# Side-chain replacements in a nanobody against an algal ubiquitin-like domain

Target, a ubiquitin-like domain-containing protein from Sphaeropleales: MIQLRLRHPNGDIGPFEVVESLTISQVKEVTFSQWPTEGPLSKENPTSASELRILCAGKFLENGKQLKDYRKEMGDPDAGAVVTMHVLVRPAAAGKAAAKDADDAAKQKSGCGCVIC

Starting nanobody (VHH): EVQLVESGGGLVQAGGSLRLSCAASGRTSSILYIGWFRQAPGKERTFVARIMWGRDVTYYADSVKGRFTISRDNAKNTVYLQMNSLKPEDTAIYYCAAQLLSNPGDDYAYWGQGTQVTVSS

The site on the target combined helical residues (Q26, E29, V30, F32, S33, Q34), strand residues (F16, E17, V18) and loops (including V19, L22, N45 and P46). Numbering runs sequentially along each chain and follows no antibody scheme.

All structures and effects on binding here are a model's predictions, and none was measured. Each design was built on and compared with the template, the best design up to that point.

## 1. P104→I

Binder P104, in CDR3, rested against target V19, L22 and Q26. The predicted verdict on P104→I was greatly reduced binding. The model could not place the variant with confidence. Isoleucine is also nonpolar, but its branched side chain may have been too bulky here.

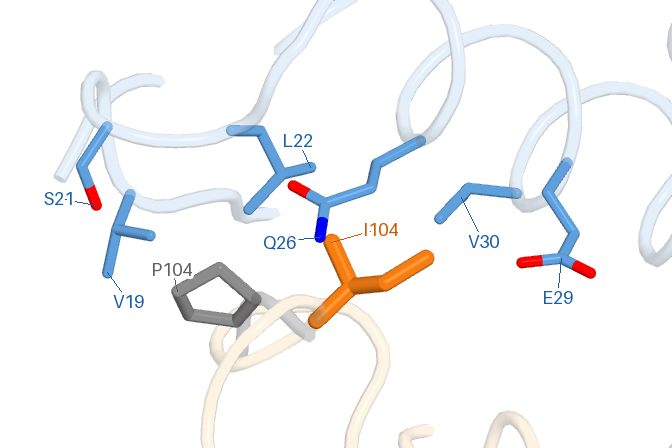
P104→I laid onto the template pose near target V19, L22 and Q26, with the old side chain gray, the new one orange and target residues blue. Dashes in these pictures mark polar contacts in a single prediction; a bond that most other predictions lack is treated as absent in the text.

## 2. L32→M/S102→D

Binder L32 (CDR1) lay against target V30, and binder S102 (CDR3) made a backbone-to-backbone hydrogen bond with target V19. Versus the template, this variant was probably a much weaker binder. No reliable pose emerged. Aspartate may have been repelled by target E17, or methionine may have fitted V30 poorly.

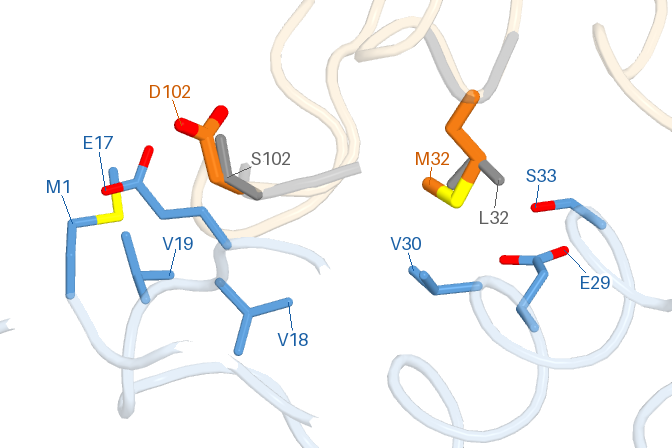
L32→M/S102→D laid onto the template pose near target E17, V19 and V30.

## 3. Q99→L/P104→A

In CDR3, binder Q99 had no consistent target contact, while P104 met target V19, L22 and Q26. For binding, the pair was predicted to be beneficial, and it became the template.

L99 also made no lasting contact, and A104 only grazed target L22, Q26 and V30. A small residue at 104 may have let the loop settle, which would fit the result with isoleucine. Leucine could equally have helped within the binder, so neither replacement earned the credit alone.

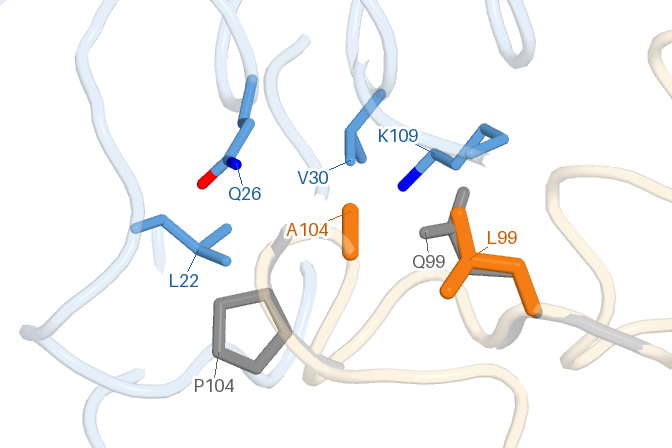
Q99→L/P104→A near target L22, Q26 and V30, with the previous binder laid onto the new pose.

## 4. G54→H/S102→F

Binder G54 (CDR2) brushed target S33, and S102 held its backbone bond to target V19. The model expected binding to fall sharply and found no dependable pose. Backbone pairing needs two chains to approach closely, which a phenyl ring at 102 might have prevented, though histidine could also have contributed.

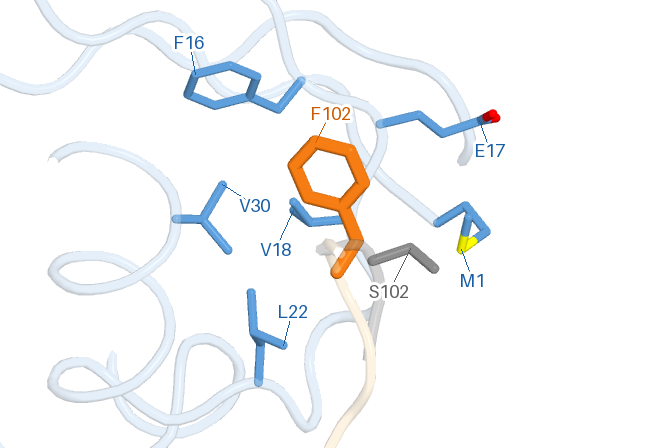
S102→F near target F16, E17 and V18.

## 5. R50→K/S102→L

Binder R50 (CDR2) made slight contact with target E29, and S102 paired with the backbone of target V19. The computed verdict was much poorer binding, with the pose left uncertain. Lysine preserved the positive charge, so suspicion fell on leucine, another residue larger than serine at 102.

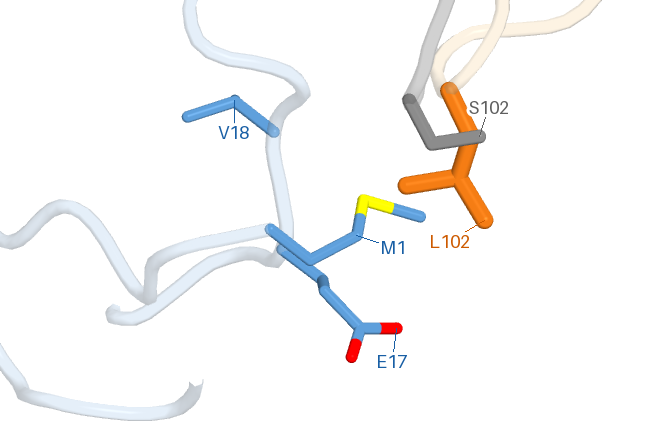
S102→L near target M1, E17 and V18.

## 6. L32→Y

Binder L32 made a hydrophobic contact with target V30. Against the template, the tyrosine variant was predicted to bind far more weakly. It could not be docked convincingly. The long, rigid phenol may not have fitted where leucine met the helix.

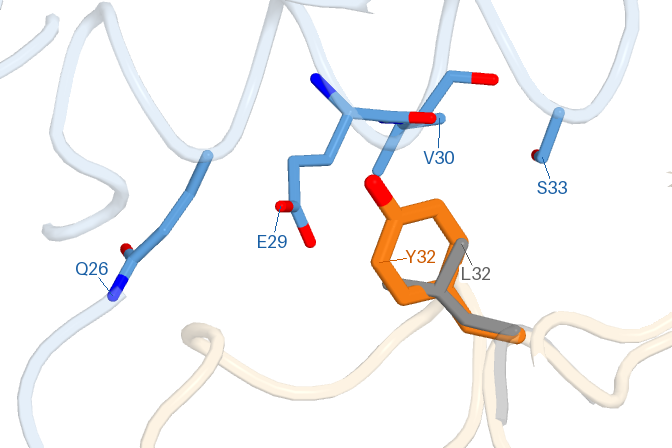
L32→Y laid onto the template pose near target E29, V30 and S33.

## 7. R55→Y

Binder R55 (CDR2) lay along target F32 and hydrogen-bonded to target N45 and the backbone of P46. For binding, R55→Y was modelled as strongly detrimental, and no trustworthy pose remained. Tyrosine could in principle cover F32, but it probably lacked the reach and multiple hydrogen-bond donors of arginine.

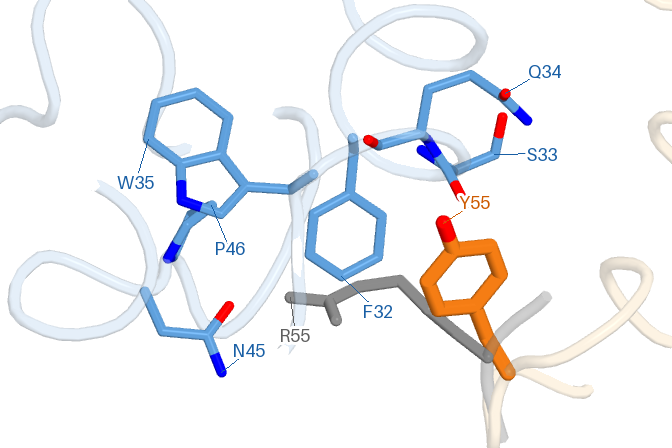
R55→Y laid onto the template pose near target F32, N45 and P46.

## 8. L32→R/L101→F

Binder L32 and L101 (CDR3) both touched target V30, and L101 also reached target Q34. The model expected binding to drop steeply and did not settle on a pose. Either a charge or a larger ring could have disrupted the nonpolar contacts around V30.

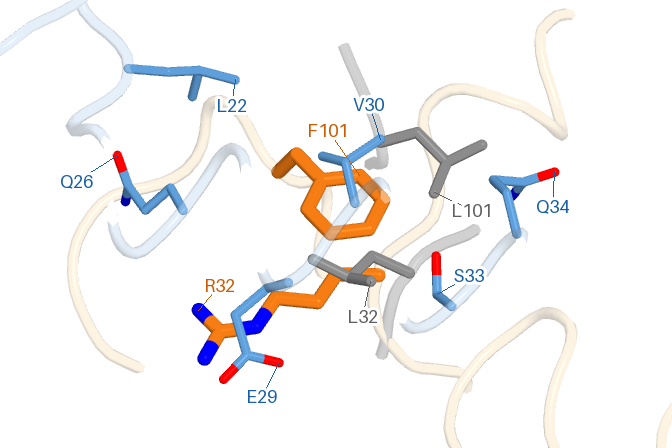
L32→R/L101→F near target V30, S33 and Q34.

## 9. Y59→F/L99→Y

Binder Y59 (CDR2) skimmed target E29, while L99 had no regular target partner. The predicted verdict was a large loss of binding, without a credible pose. The contacts did not explain so large an effect. The lost hydroxyl at 59 or crowding within the binder at 99 may have mattered.

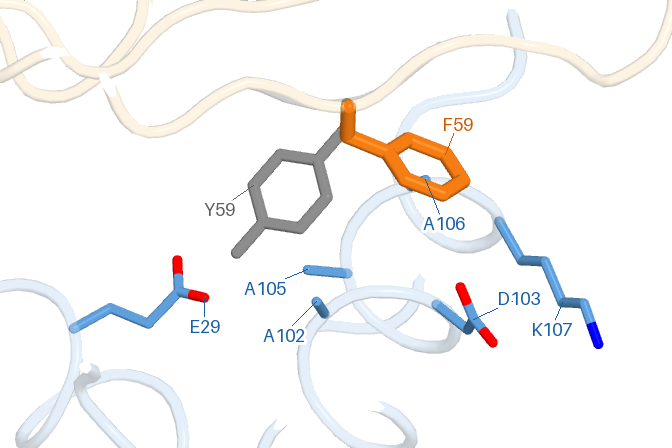
Y59→F laid onto the template pose near target E29, A102 and D103.

## 10. R50→D/G105→Y

Binder R50 lay at the edge of target E29, and G105 (CDR3) lightly touched target L22 and Q26. Versus the template, this was probably a far weaker binder. Its placement was unreliable. Aspartate brought a negative charge toward E29 and tyrosine added bulk where there had been no side chain, so either could have been responsible.

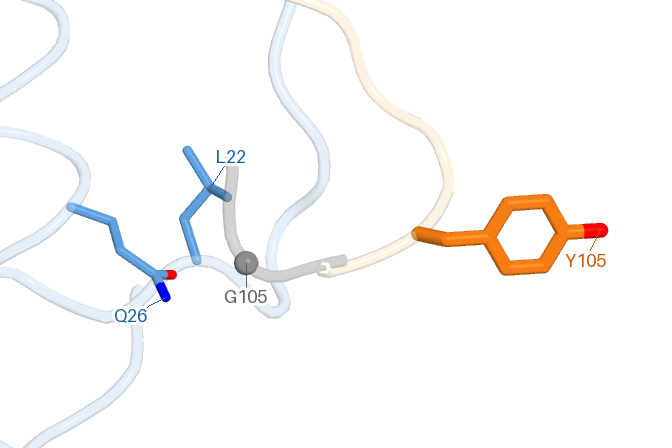
G105→Y laid onto the template pose near target L22 and Q26.

## 11. R50→K

Binder R50 had only its marginal contact with target E29. For binding, R50→K alone was predicted to be beneficial, and it joined Q99→L/P104→A in the template.

K50 had no persistent target contact, so the gain had no evident source at the interface. The result did point to S102→L as the cause of the loss in design 5.

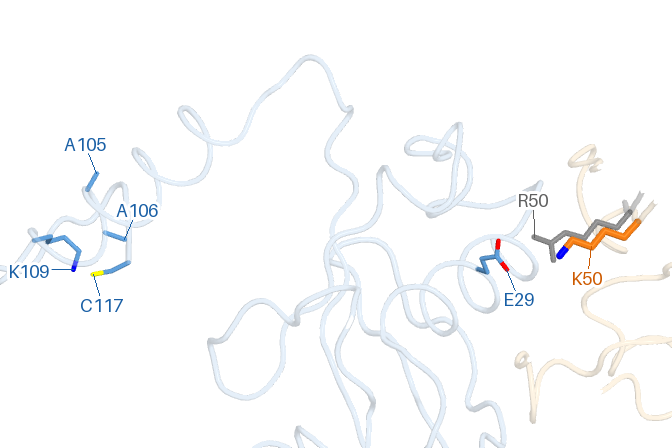
R50→K near target E29, A105 and A106.

## 12. G54→K/L101→I

Binder G54 just reached target S33, and L101 sat against target V30 and Q34. The model expected binding to rise, and both replacements were carried into the template.

I101 kept the same two partners, while K54 brushed target S33 and Q34. Isoleucine may have fitted the helix better while staying aliphatic, or lysine may have added useful contact at the rim. The two effects were not separated.

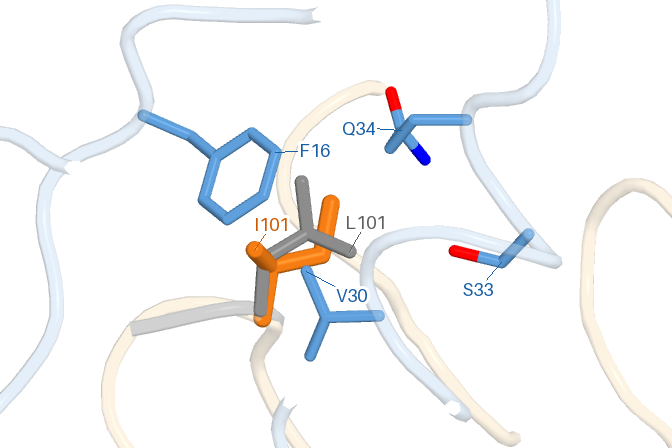
L101→I near target F16, V30 and Q34.

## 13. M52→L

Binder M52 (CDR2) nestled against target F32 and S33. The computed verdict on M52→L was severely reduced binding.

L52 still touched both, but binder R55 lost its hydrogen bond to the backbone of target P46. Branched leucine may have been less able than flexible methionine to follow this surface, disturbing the nearby arginine.

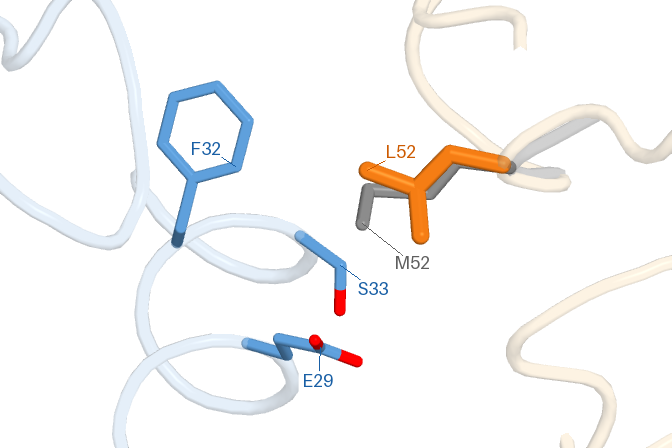
M52→L near target E29, F32 and S33.

## 14. R55→Y/V57→P

Binder R55 touched target F32 and S33 and hydrogen-bonded to N45 and the backbones of F32 and P46. Binder V57 (CDR2) also leaned on F32. Compared with the template, the variant was predicted to be much the weaker binder, and its pose was unresolved. Losing arginine could account for this, as in design 7, so the effect of proline stayed unknown.

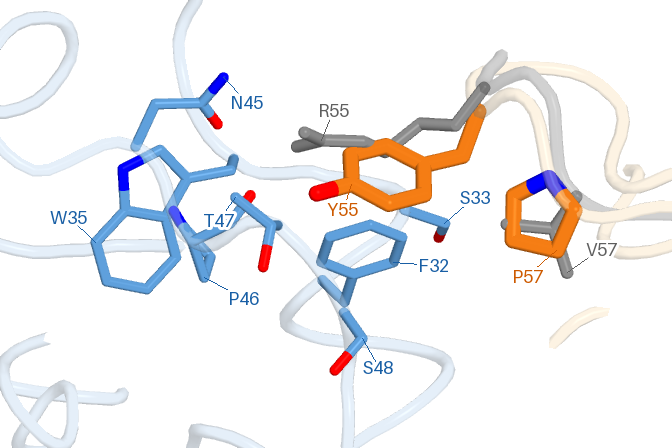
R55→Y/V57→P laid onto the template pose near target F32, N45 and P46.

## 15. Y33→R

Binder Y33 (CDR1) both lay against target E29 and hydrogen-bonded to it. For binding, Y33→R was modelled as detrimental.

R33 formed a salt bridge with E29. Exposed ion pairs often gain little over solvation by water, and this one apparently did not make up for the ring's close fit.

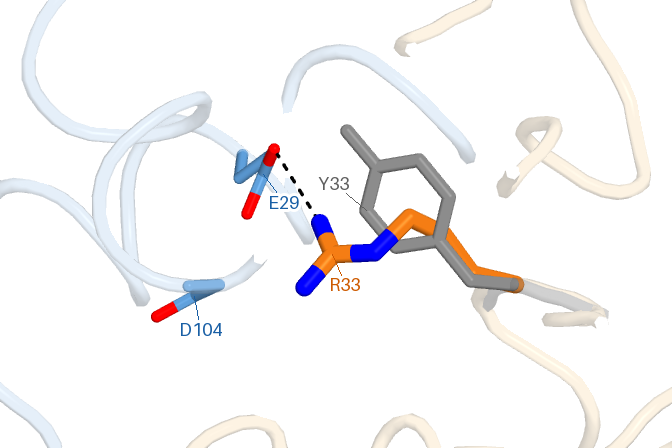
Y33→R near target E29 and D104, with the template laid onto the new pose.

## 16. N103→L

Binder N103 (CDR3) rested on target V19. For N103→L, the model expected binding to fall.

L103 only skimmed target M1, V19 and L22. Binder A104 gained firmer contact with target L22, while R55 stopped pressing against target S33. Although these neighbors of 103 were nonpolar, asparagine may have suited the loop's shape better.

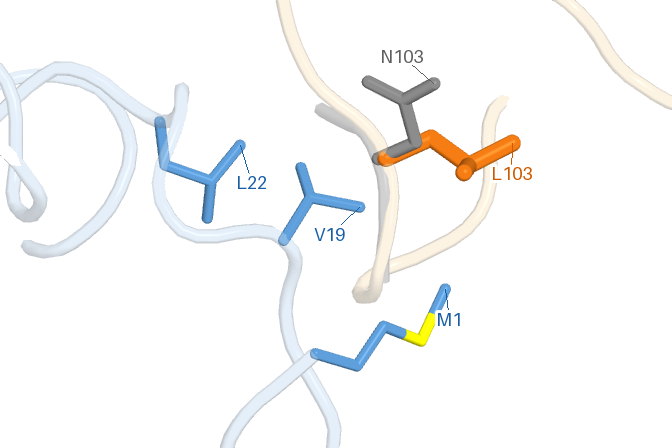
N103→L near target M1, V19 and L22.

## 17. Y33→G

Binder Y33 supplied a ring and a hydrogen bond to target E29. The predicted verdict on Y33→G was greatly reduced binding.

G33 made no stable contact, and the pose shifted. Binder L32 left target V30, and M52 left target F32 and S33. Binder R27 gained a salt bridge to target E17, and A104 settled against target L22 and Q26, but these did not compensate. The tyrosine seemed to help hold its neighbors on the helix.

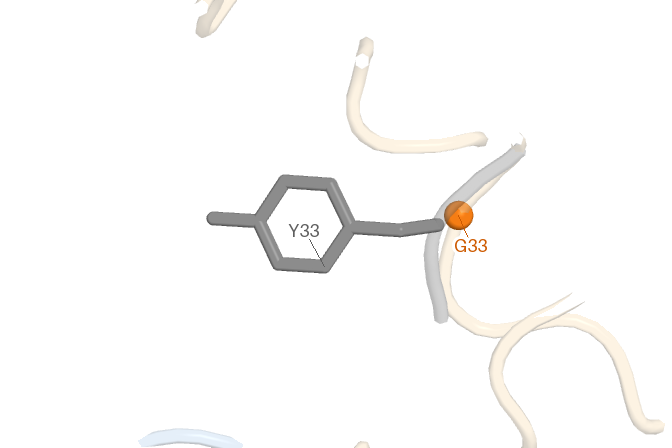
Y33→G with the template laid onto the new pose, and no target residue near enough to draw.

## 18. Y33→W/N103→S

Binder Y33 engaged target E29, and N103 lay on target V19. Versus the template, this variant was probably a much weaker binder.

W33 kept both the close contact and a hydrogen bond with E29, whereas S103 merely grazed target L22. Binder G105 gained a backbone hydrogen bond to target Q26, but S102 lost its pairing with V19. That loss suggested a disturbed CDR3, although the larger ring at 33 could not be cleared.

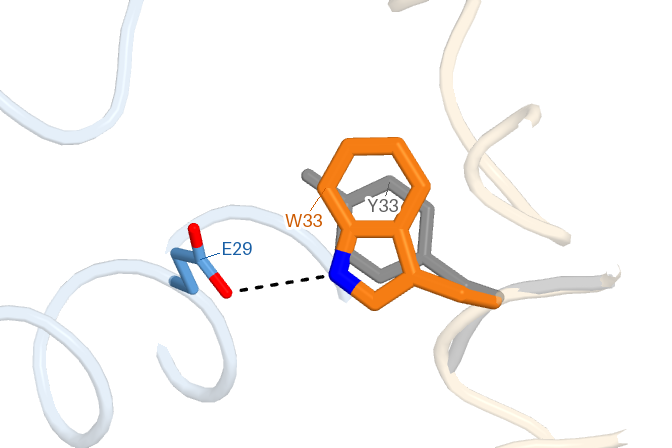
Y33→W near target E29, with the template laid onto the new pose.

## 19. L32→E

Binder L32 covered target V30. For binding, L32→E was predicted to be strongly detrimental.

The nanobody took a different pose, with E32 hydrogen-bonding to target S25 and touching N63. A carboxylate was probably unwelcome beside nonpolar V30 and acidic E29.

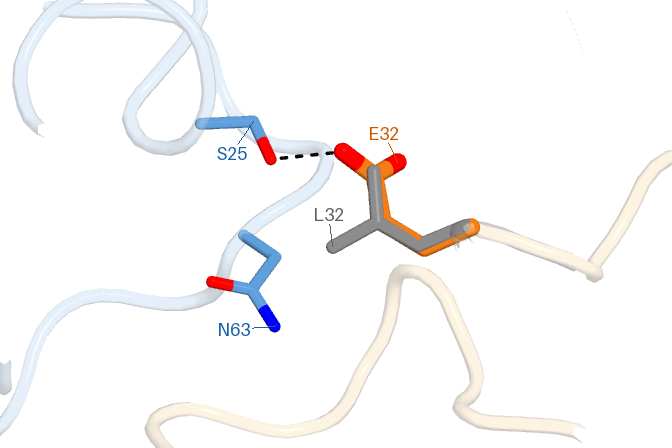
L32→E near target S25 and N63, with the template laid onto the new pose.

## The resulting design

Design 12 was the best overall, carrying R50→K/G54→K/Q99→L/L101→I/P104→A. It was predicted to bind far better than the starting nanobody, with a confidently modelled interface.

Final sequence: EVQLVESGGGLVQAGGSLRLSCAASGRTSSILYIGWFRQAPGKERTFVAKIMWKRDVTYYADSVKGRFTISRDNAKNTVYLQMNSLKPEDTAIYYCAALLISNAGDDYAYWGQGTQVTVSS

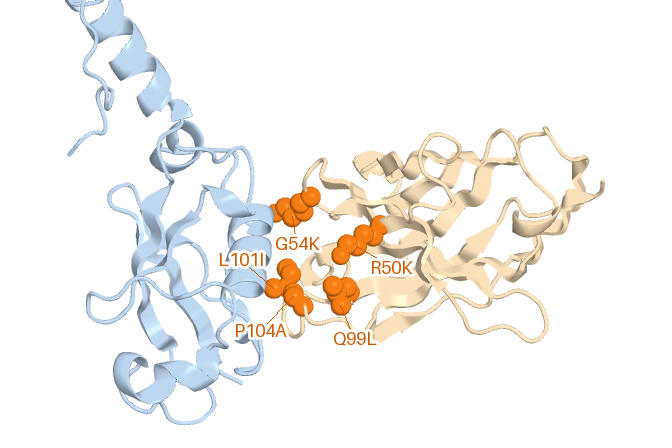
The final complex, with the target pale blue, the binder pale orange and side chains that differ from the start as orange spheres.

## What the predictions favor

On the target helix, the predictions favored medium-sized aliphatic residues around V30: leucine at binder 32 and isoleucine or leucine at 101. Target E29 was best served by tyrosine at binder 33, offering both a ring and a hydrogen bond. Target F32 was covered by binder M52, V57 and R55, with flexible methionine preferred to leucine and arginine also bonding to target N45 and the F32 and P46 backbones.

At target V19, they favored serine at binder 102 with its backbone pairing intact, asparagine at 103, and a compact residue at 104. Lysine was preferred to arginine at 50. K54, L99, I101 and A104 were supported only as members of pairs.

The predictions argued against charged or aromatic residues at binder 32, larger side chains at 102, isoleucine at 104, and giving up Y33 or R55. A new salt bridge or added hydrophobicity did not by itself improve predicted binding, and the designs that advanced made modest changes while preserving the contacts to target V19, E29, V30 and F32.